# Minibinder variants against an RNA-binding S4 domain protein

The target is an RNA-binding S4 domain protein from Alphaproteobacteria.

Target sequence: MRQGNPAALPRQRLDLWLWQARFFKTRALAAAVVSSGHLRLNGAKVGKPGHGVTPGDVLGFVQADRLRLVRVLGLAQRRGPSIEAQTLYLDLDAPSSPLE

Starting binder sequence: MKELERILERFEKRPNSLDAMRLLTLIEFHIGSSNDFAELEYLRRLARRAEEALKEKAKREGPTAELEEFIRAFDDLEGDVNEQERKVEEARRQ

Predicted complex (target, then binder):
Amino acid sequence: MRQGNPAALPRQRLDLWLWQARFFKTRALAAAVVSSGHLRLNGAKVGKPGHGVTPGDVLGFVQADRLRLVRVLGLAQRRGPSIEAQTLYLDLDAPSSPLE
Amino acid sequence: MKELERILERFEKRPNSLDAMRLLTLIEFHIGSSNDFAELEYLRRLARRAEEALKEKAKREGPTAELEEFIRAFDDLEGDVNEQERKVEEARRQ
């Protein structure tokens, strides 16, 4: 339970995070997507690839002609394998709970 | 475009922040990809419908900071349409 502590949440560059989470094959492509102005963070456009992202943020963007809507769950130390990368986010459009 | 219409129709019945983000992201993507004035006008109308749904929610339930931020975001897409129309016009004159 978080209690009145204003300590800064950890932040990571958006382009690096997208690459580490394996949404884009290269960091350059991730940076280009951010720079295109077609990515929203918590509803607001983001154009700087180095814009900070932190757990709890919601990202909306198009990847491979598909809408991706994801909540950041964690930050990575490296670009690991796919199963590790998937722990970094919750796919808000995935049918993970059909009863809900 | 069918996906946009489905999301917008449910959004008009039950506005919510996730569908607002879906609509904003998709409409903006299609604006930037379009070279067709009729399609751009259609996308403008979709953005206006979403904005109006949020304004109606604000009237019924009271405005909130989040609601006003989304209303502003949909209104800002008007500028995106205008800019894309200018780009298409310039390309056709050259």

All structures are predictions, and every change in binding is computed from them rather than measured.

Round 1. The binder mutations R22T and L24Y, both in helix 2, together score far below the starting design. Originally, R22 lies against target L67 and L69 and forms a salt bridge with target D93, while L24 rests on target R40. Threonine has neither the reach nor the charge of arginine, and tyrosine is bulkier than leucine, so either mutation could be responsible. The variant cannot be placed reliably on the target, and the starting sequence remains the working design.

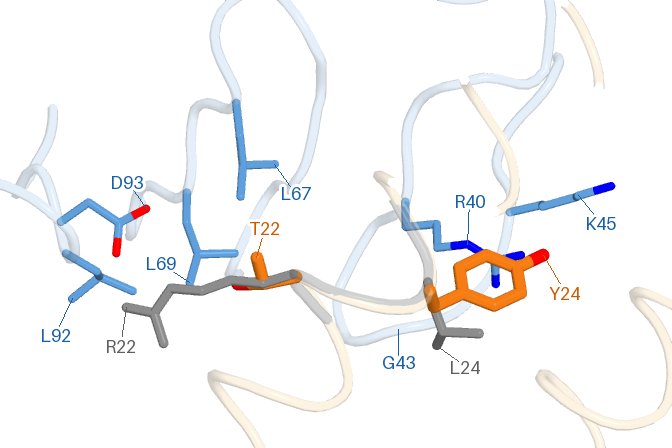
R22T and L24Y, laid onto the earlier pose, with old side chains in gray, new ones in orange and target residues, including R40, L67, L69 and D93, in blue. These views use one predicted model apiece and draw its polar contacts as dashes; the discussion ignores those that don't recur across predictions.

Round 2. Predicted affinity falls sharply when R22F is combined with L77W. Phenylalanine cannot keep the salt bridge to target D93, and tryptophan adds a large ring in helix 4, where L77 only grazes target R40. The model finds no convincing binding arrangement, and the effects of the two mutations cannot be separated.

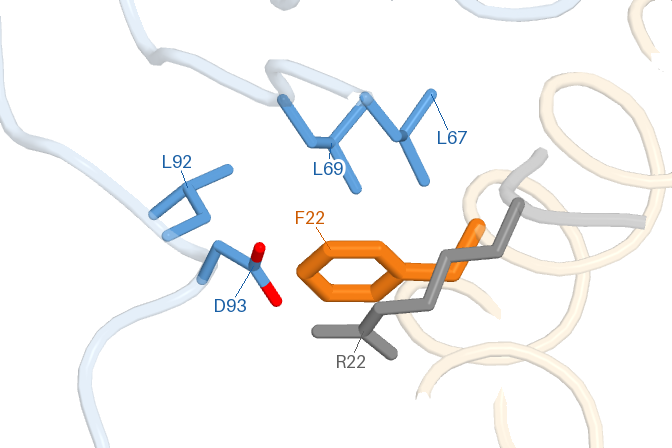
R22F, shown with target L67, L69, L92 and D93.

Round 3. R22I alone is predicted to weaken binding greatly. The binder's placement is again uncertain, this time through a single mutation. Isoleucine might seem a reasonable partner for target L67 and L69, but it is short, branched and uncharged. Arginine probably suits this site because its long stem covers the leucines while its tip pairs with target D93.

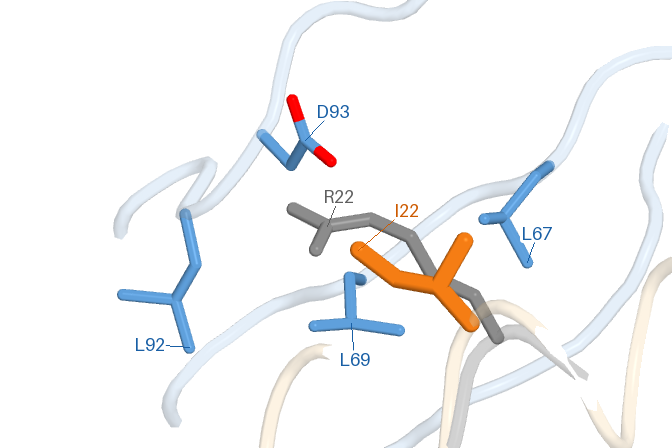
R22I, shown with target L67, L69, L92 and D93.

Round 4. E69F, in helix 4, scores above the working design. The glutamate has no consistent partner on the target, whereas the phenylalanine settles against target loop residues G43 and A44. Such small residues leave the backbone accessible, plausibly offering a surface for a flat ring. Binder M21 loses its contact with target G43, but the net change is favorable and E69F is carried forward.

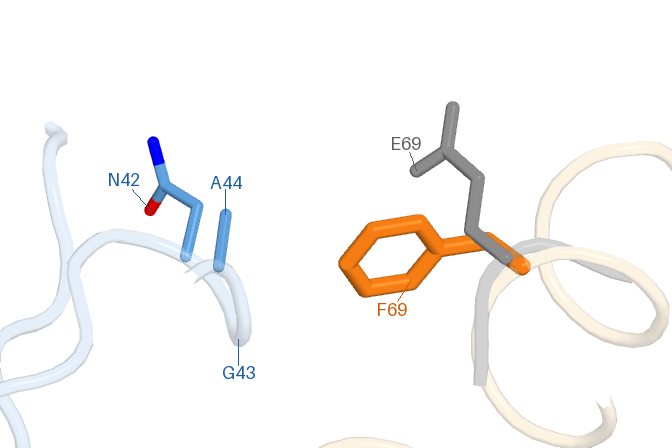
E69F beside target N42, G43 and A44.

Round 5. With F29L and A73I together, predicted binding is much weaker. In the working design, F29 covers target V62 and A73 only brushes target R40. Leucine may cover the valine less well, or isoleucine may crowd the arginine, but the variant yields no dependable pose in which to check either idea. Neither mutation is kept.

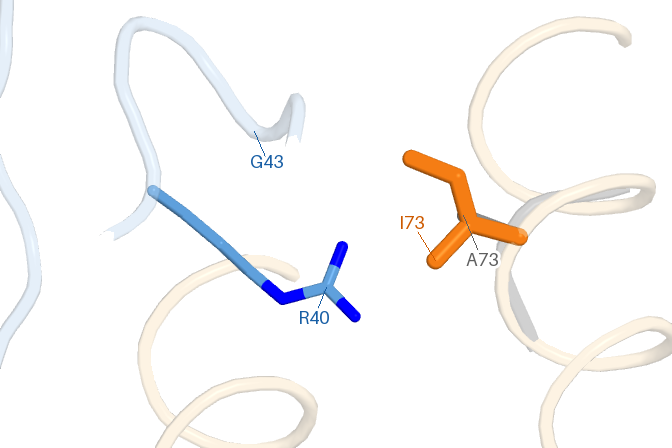
A73I, laid onto the earlier pose, with target R40 and G43.

Round 6. L24I is far inferior to the working design by the score. Both leucine and isoleucine lie against target R40, so that contact alone does not explain the loss. The binder does adopt a different pose, and moving the side-chain branch nearer the backbone may disturb how helix 2 fits the target.

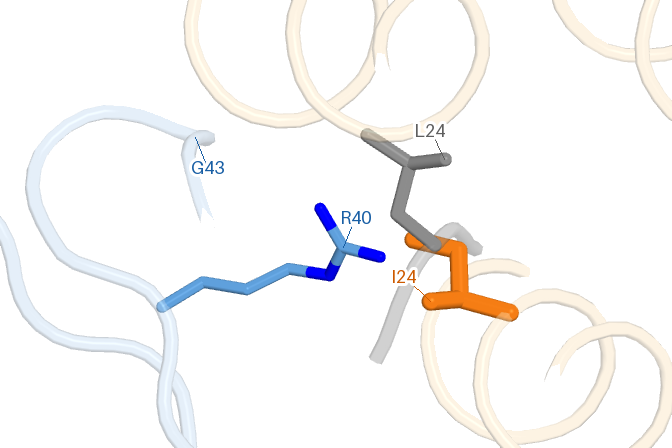
L24I next to target R40 and G43.

Round 7. Predicted affinity falls with L26D, in helix 2. The leucine makes a hydrophobic contact with target L67, whereas the aspartate holds no lasting contact and the binder sits differently. A short, charged side chain is probably a poor neighbor for this nonpolar patch, and L26 stays.

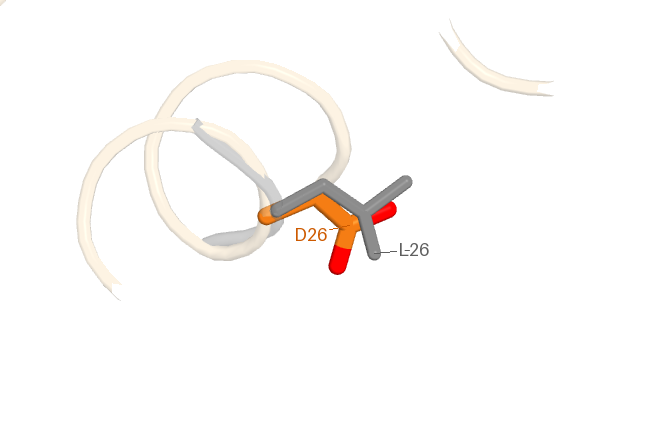
L26D, with the old binder laid onto the new pose and no target residue near enough to draw.

Round 8. M21V, also in helix 2, scores far below the working design. Methionine spans target N42, V58 and L69, while valine reaches only L69. A new contact between binder L18 and target L92 does not make up the difference. The site appears to need a long, flexible side chain that can touch both loop and strand residues.

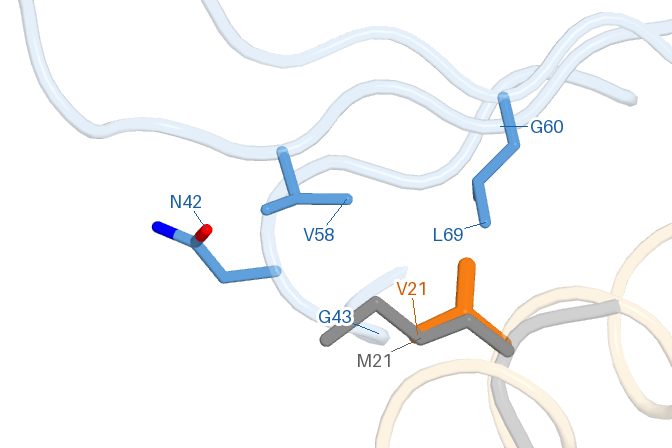
M21V among target N42, G43, V58, G60 and L69.

Round 9. L26M is predicted to weaken binding substantially. Although methionine is hydrophobic, it does not maintain the leucine's contact with target L67, and the binder takes up another pose. Taken with L26D, this suggests that the shape of leucine matters here as well as its nonpolar character. The contacts do not show why methionine fares worse than aspartate.

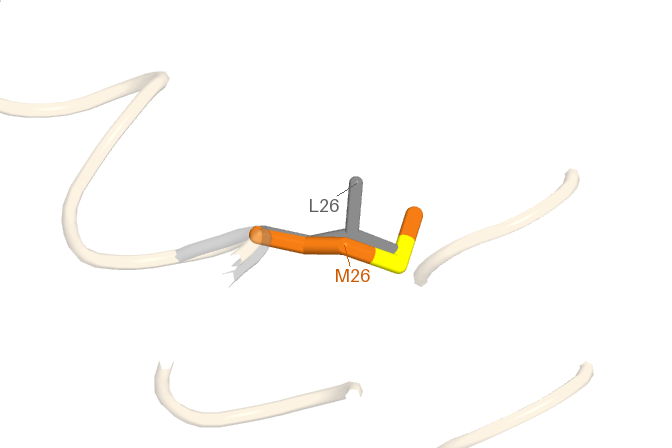
L26M, with the old binder superposed on the new pose and the target too distant to draw.

Round 10. Predicted affinity rises with E28D, in helix 2. The glutamate forms salt bridges with target R40 and K45 and also lies along K45. Aspartate, one methylene shorter, keeps the bridge to R40, gives up K45 and gains a hydrogen bond to target H38. The shorter acid may fit this loop better, with less flexibility to lose on binding. E28D joins E69F in the working design.

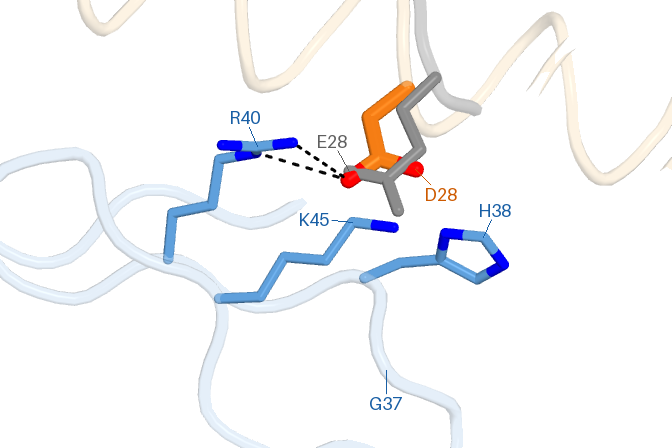
E28D with target G37, H38, R40 and K45.

Round 11. R22L makes predicted binding far weaker. In the current working design, R22 donates a hydrogen bond to the backbone of target L92, in addition to its contacts with target L67, L69 and D93. Leucine holds none of these, and the pose changes. As with isoleucine, a purely hydrophobic side chain seems unable to stand in for one that combines length with a charged tip.

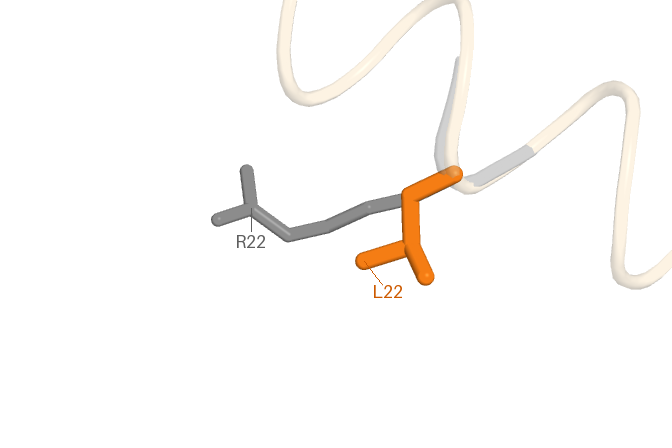
R22L, with the old binder laid onto the new pose and no target residue within drawing range.

Round 12. The pair L18S and D28Q scores far below the working design. Serine loses the contact that L18, in helix 2, makes with target L69. Glutamine trades the aspartate's salt bridge to target R40 for a hydrogen bond, loses target H38 and leans on target K45. The binder also docks differently, and the loss cannot be assigned to either mutation alone.

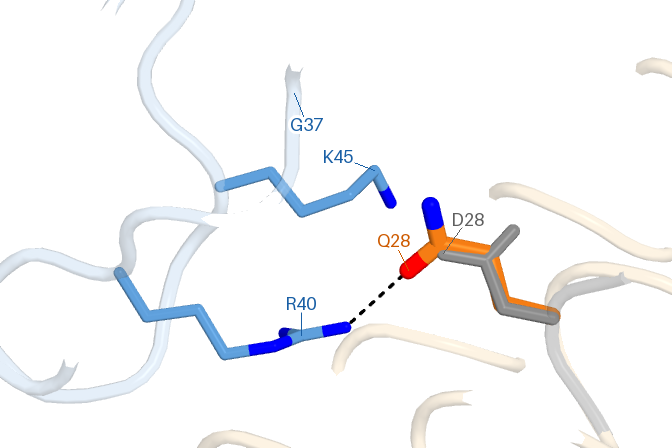
D28Q with target G37, R40 and K45, the old binder laid onto the new pose.

Round 13. L18I is inferior by the score. Leucine sits against target L69, whereas isoleucine only skims target L69, R71 and L92. The two side chains have the same size, so the position of the branch probably determines how closely they meet the target strand. The working design keeps L18.

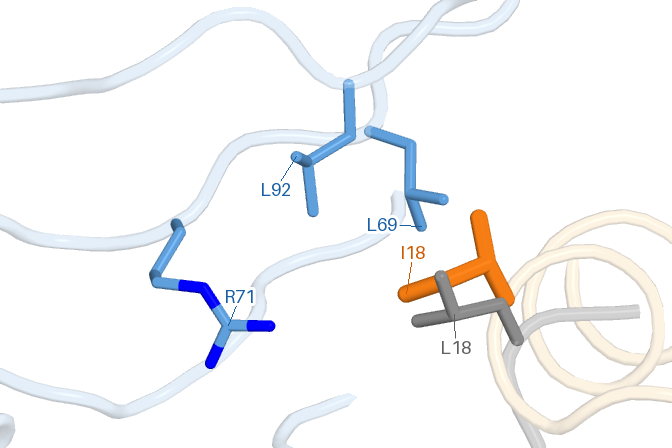
L18I near target L69, R71 and L92.

Round 14. With L18G, predicted affinity falls steeply. Removing the side chain abolishes the contact with target L69, and the binder shifts. Glycine also tends to destabilize helices. The larger loss relative to isoleucine is consistent with a need for hydrophobic bulk at this position.

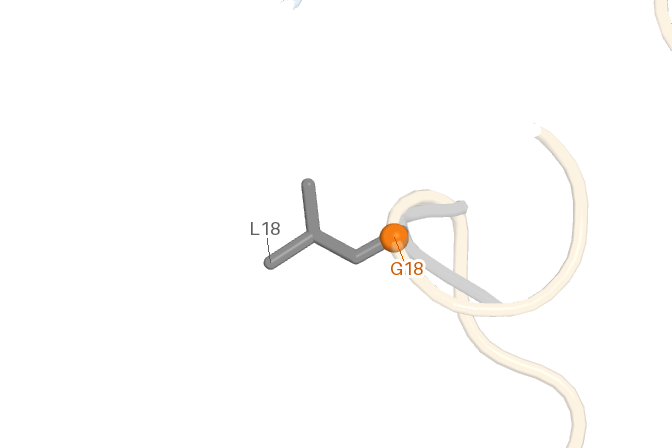
L18G, with the old binder superposed on the new pose and no target residue close enough to show.

Round 15. D28T and F69L together are predicted to weaken binding. Threonine rests against target H38 and hydrogen bonds to target R40, replacing the aspartate's hydrogen bond and salt bridge, respectively. Leucine makes only glancing contact with target N42 and G43, where phenylalanine covers G43 and A44. Binder M21 picks up contacts with target R40 and L69, but the loss of the charge, the ring or both apparently outweighs them. Neither mutation is retained.

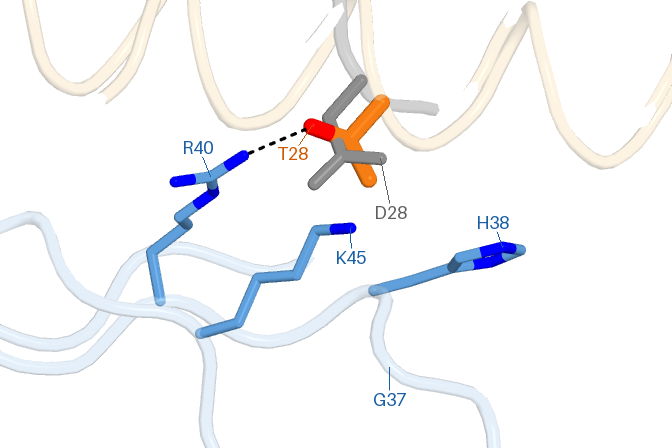
D28T with target G37, H38, R40 and K45.

Round 16. Predicted binding is stronger with E3L and A73Q. In helix 1, E3 only grazes target L67, and its replacement has no persistent contact. In helix 4, A73 has no regular partner, but glutamine reaches far enough to hydrogen bond with target R40. That bond is a plausible contributor, although neither mutation is tested alone. Both enter the working design.

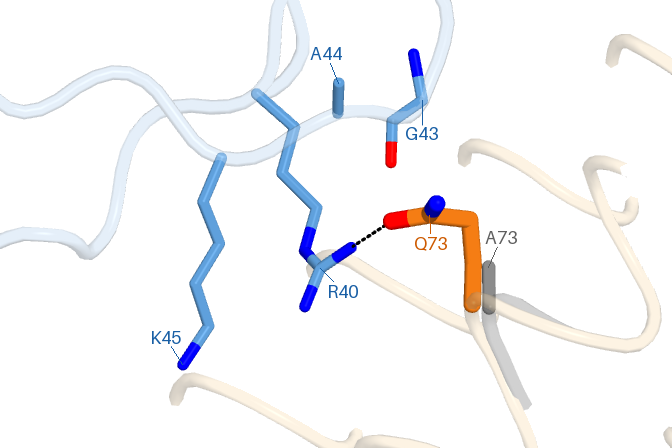
A73Q with target R40, G43, A44 and K45.

Round 17. T25R, in helix 2, scores far below the working design. The threonine is nestled against target strand residues G60, F61 and L67, and with arginine no trustworthy pose emerges. The helix probably approaches the target too closely here to accommodate a long, charged side chain.

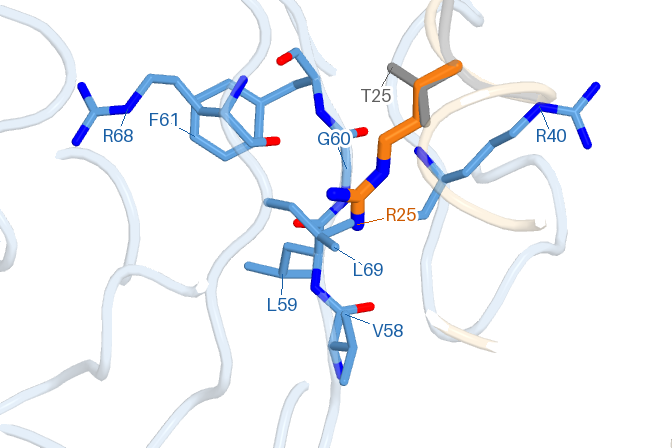
T25R, laid onto the earlier pose, with target residues including G60, F61 and L67.

Round 18. D28T on its own leaves predicted affinity essentially unchanged. The aspartate, which at this stage makes only the salt bridge to target R40, gives way to a threonine that hydrogen bonds to R40 and touches target H38. Binder L3 also gains a contact with target L67. A negative charge thus seems dispensable here, which points to F69L as the likelier cause of the loss in round 15, although the surrounding sequence has since changed. The working design keeps D28.

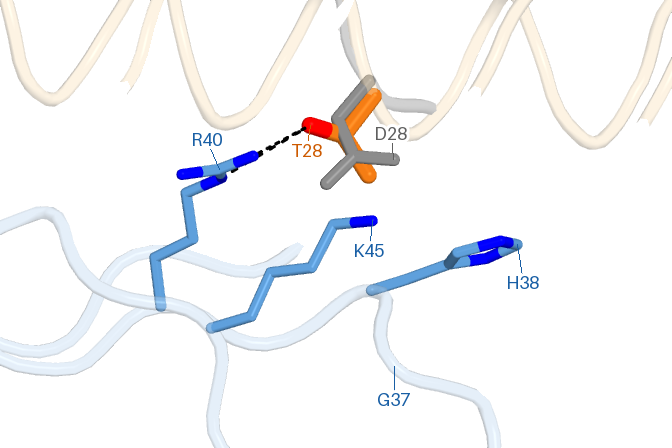
D28T alongside target G37, H38, R40 and K45.

The best design overall is that of round 16. It carries E3L, E28D, E69F and A73Q, scores far above the starting design and has a confidently predicted interface.

Final binder sequence: MKLLERILERFEKRPNSLDAMRLLTLIDFHIGSSNDFAELEYLRRLARRAEEALKEKAKREGPTAELEFFIRQFDDLEGDVNEQERKVEEARRQ

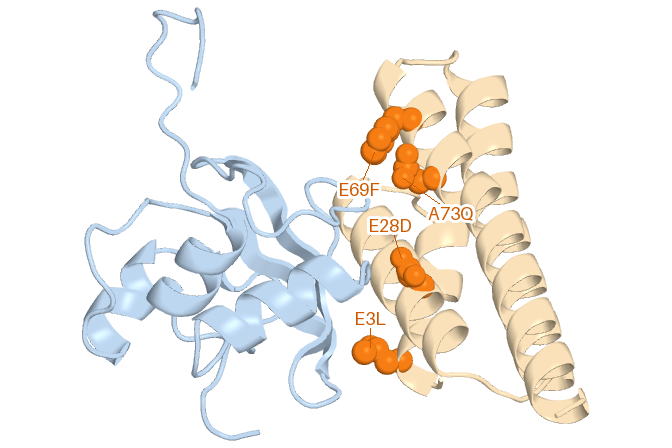
The whole final complex, with the target in pale blue, the binder in pale orange and the side chains that differ from the start as orange spheres.

The predictions favor a binder whose helix 2 fits closely against the target's hydrophobic strand residues. On the binder, this means leucines at 18 and 26 for target L69 and L67, respectively, a long methionine at 21 for target N42 and V58, and a compact threonine at 25 for target G60, F61 and L67. Position 22 calls for arginine, which covers the two target leucines and reaches target L92 and D93. Binder F29 covers target V62, though its contribution is not isolated.

Along the target loop from H38 to K45, the predictions favor leucine at binder position 24 and a short polar residue, aspartate or threonine, at 28, both facing target R40. They also favor an aromatic ring at binder position 69, over target G43 and A44. Binder Q73, favored in combination with L3, adds a hydrogen bond to target R40, and the unvaried binder D80 pairs with target K45.

The changes to avoid, by these predictions, are replacing binder R22 with a nonpolar residue, shortening the side chains at 18 or 21, and putting a long, charged residue at 25. Even conservative replacements of the binder leucines at 18, 24 and 26 lower predicted affinity, suggesting that this target selects for side-chain shape as well as hydrophobicity.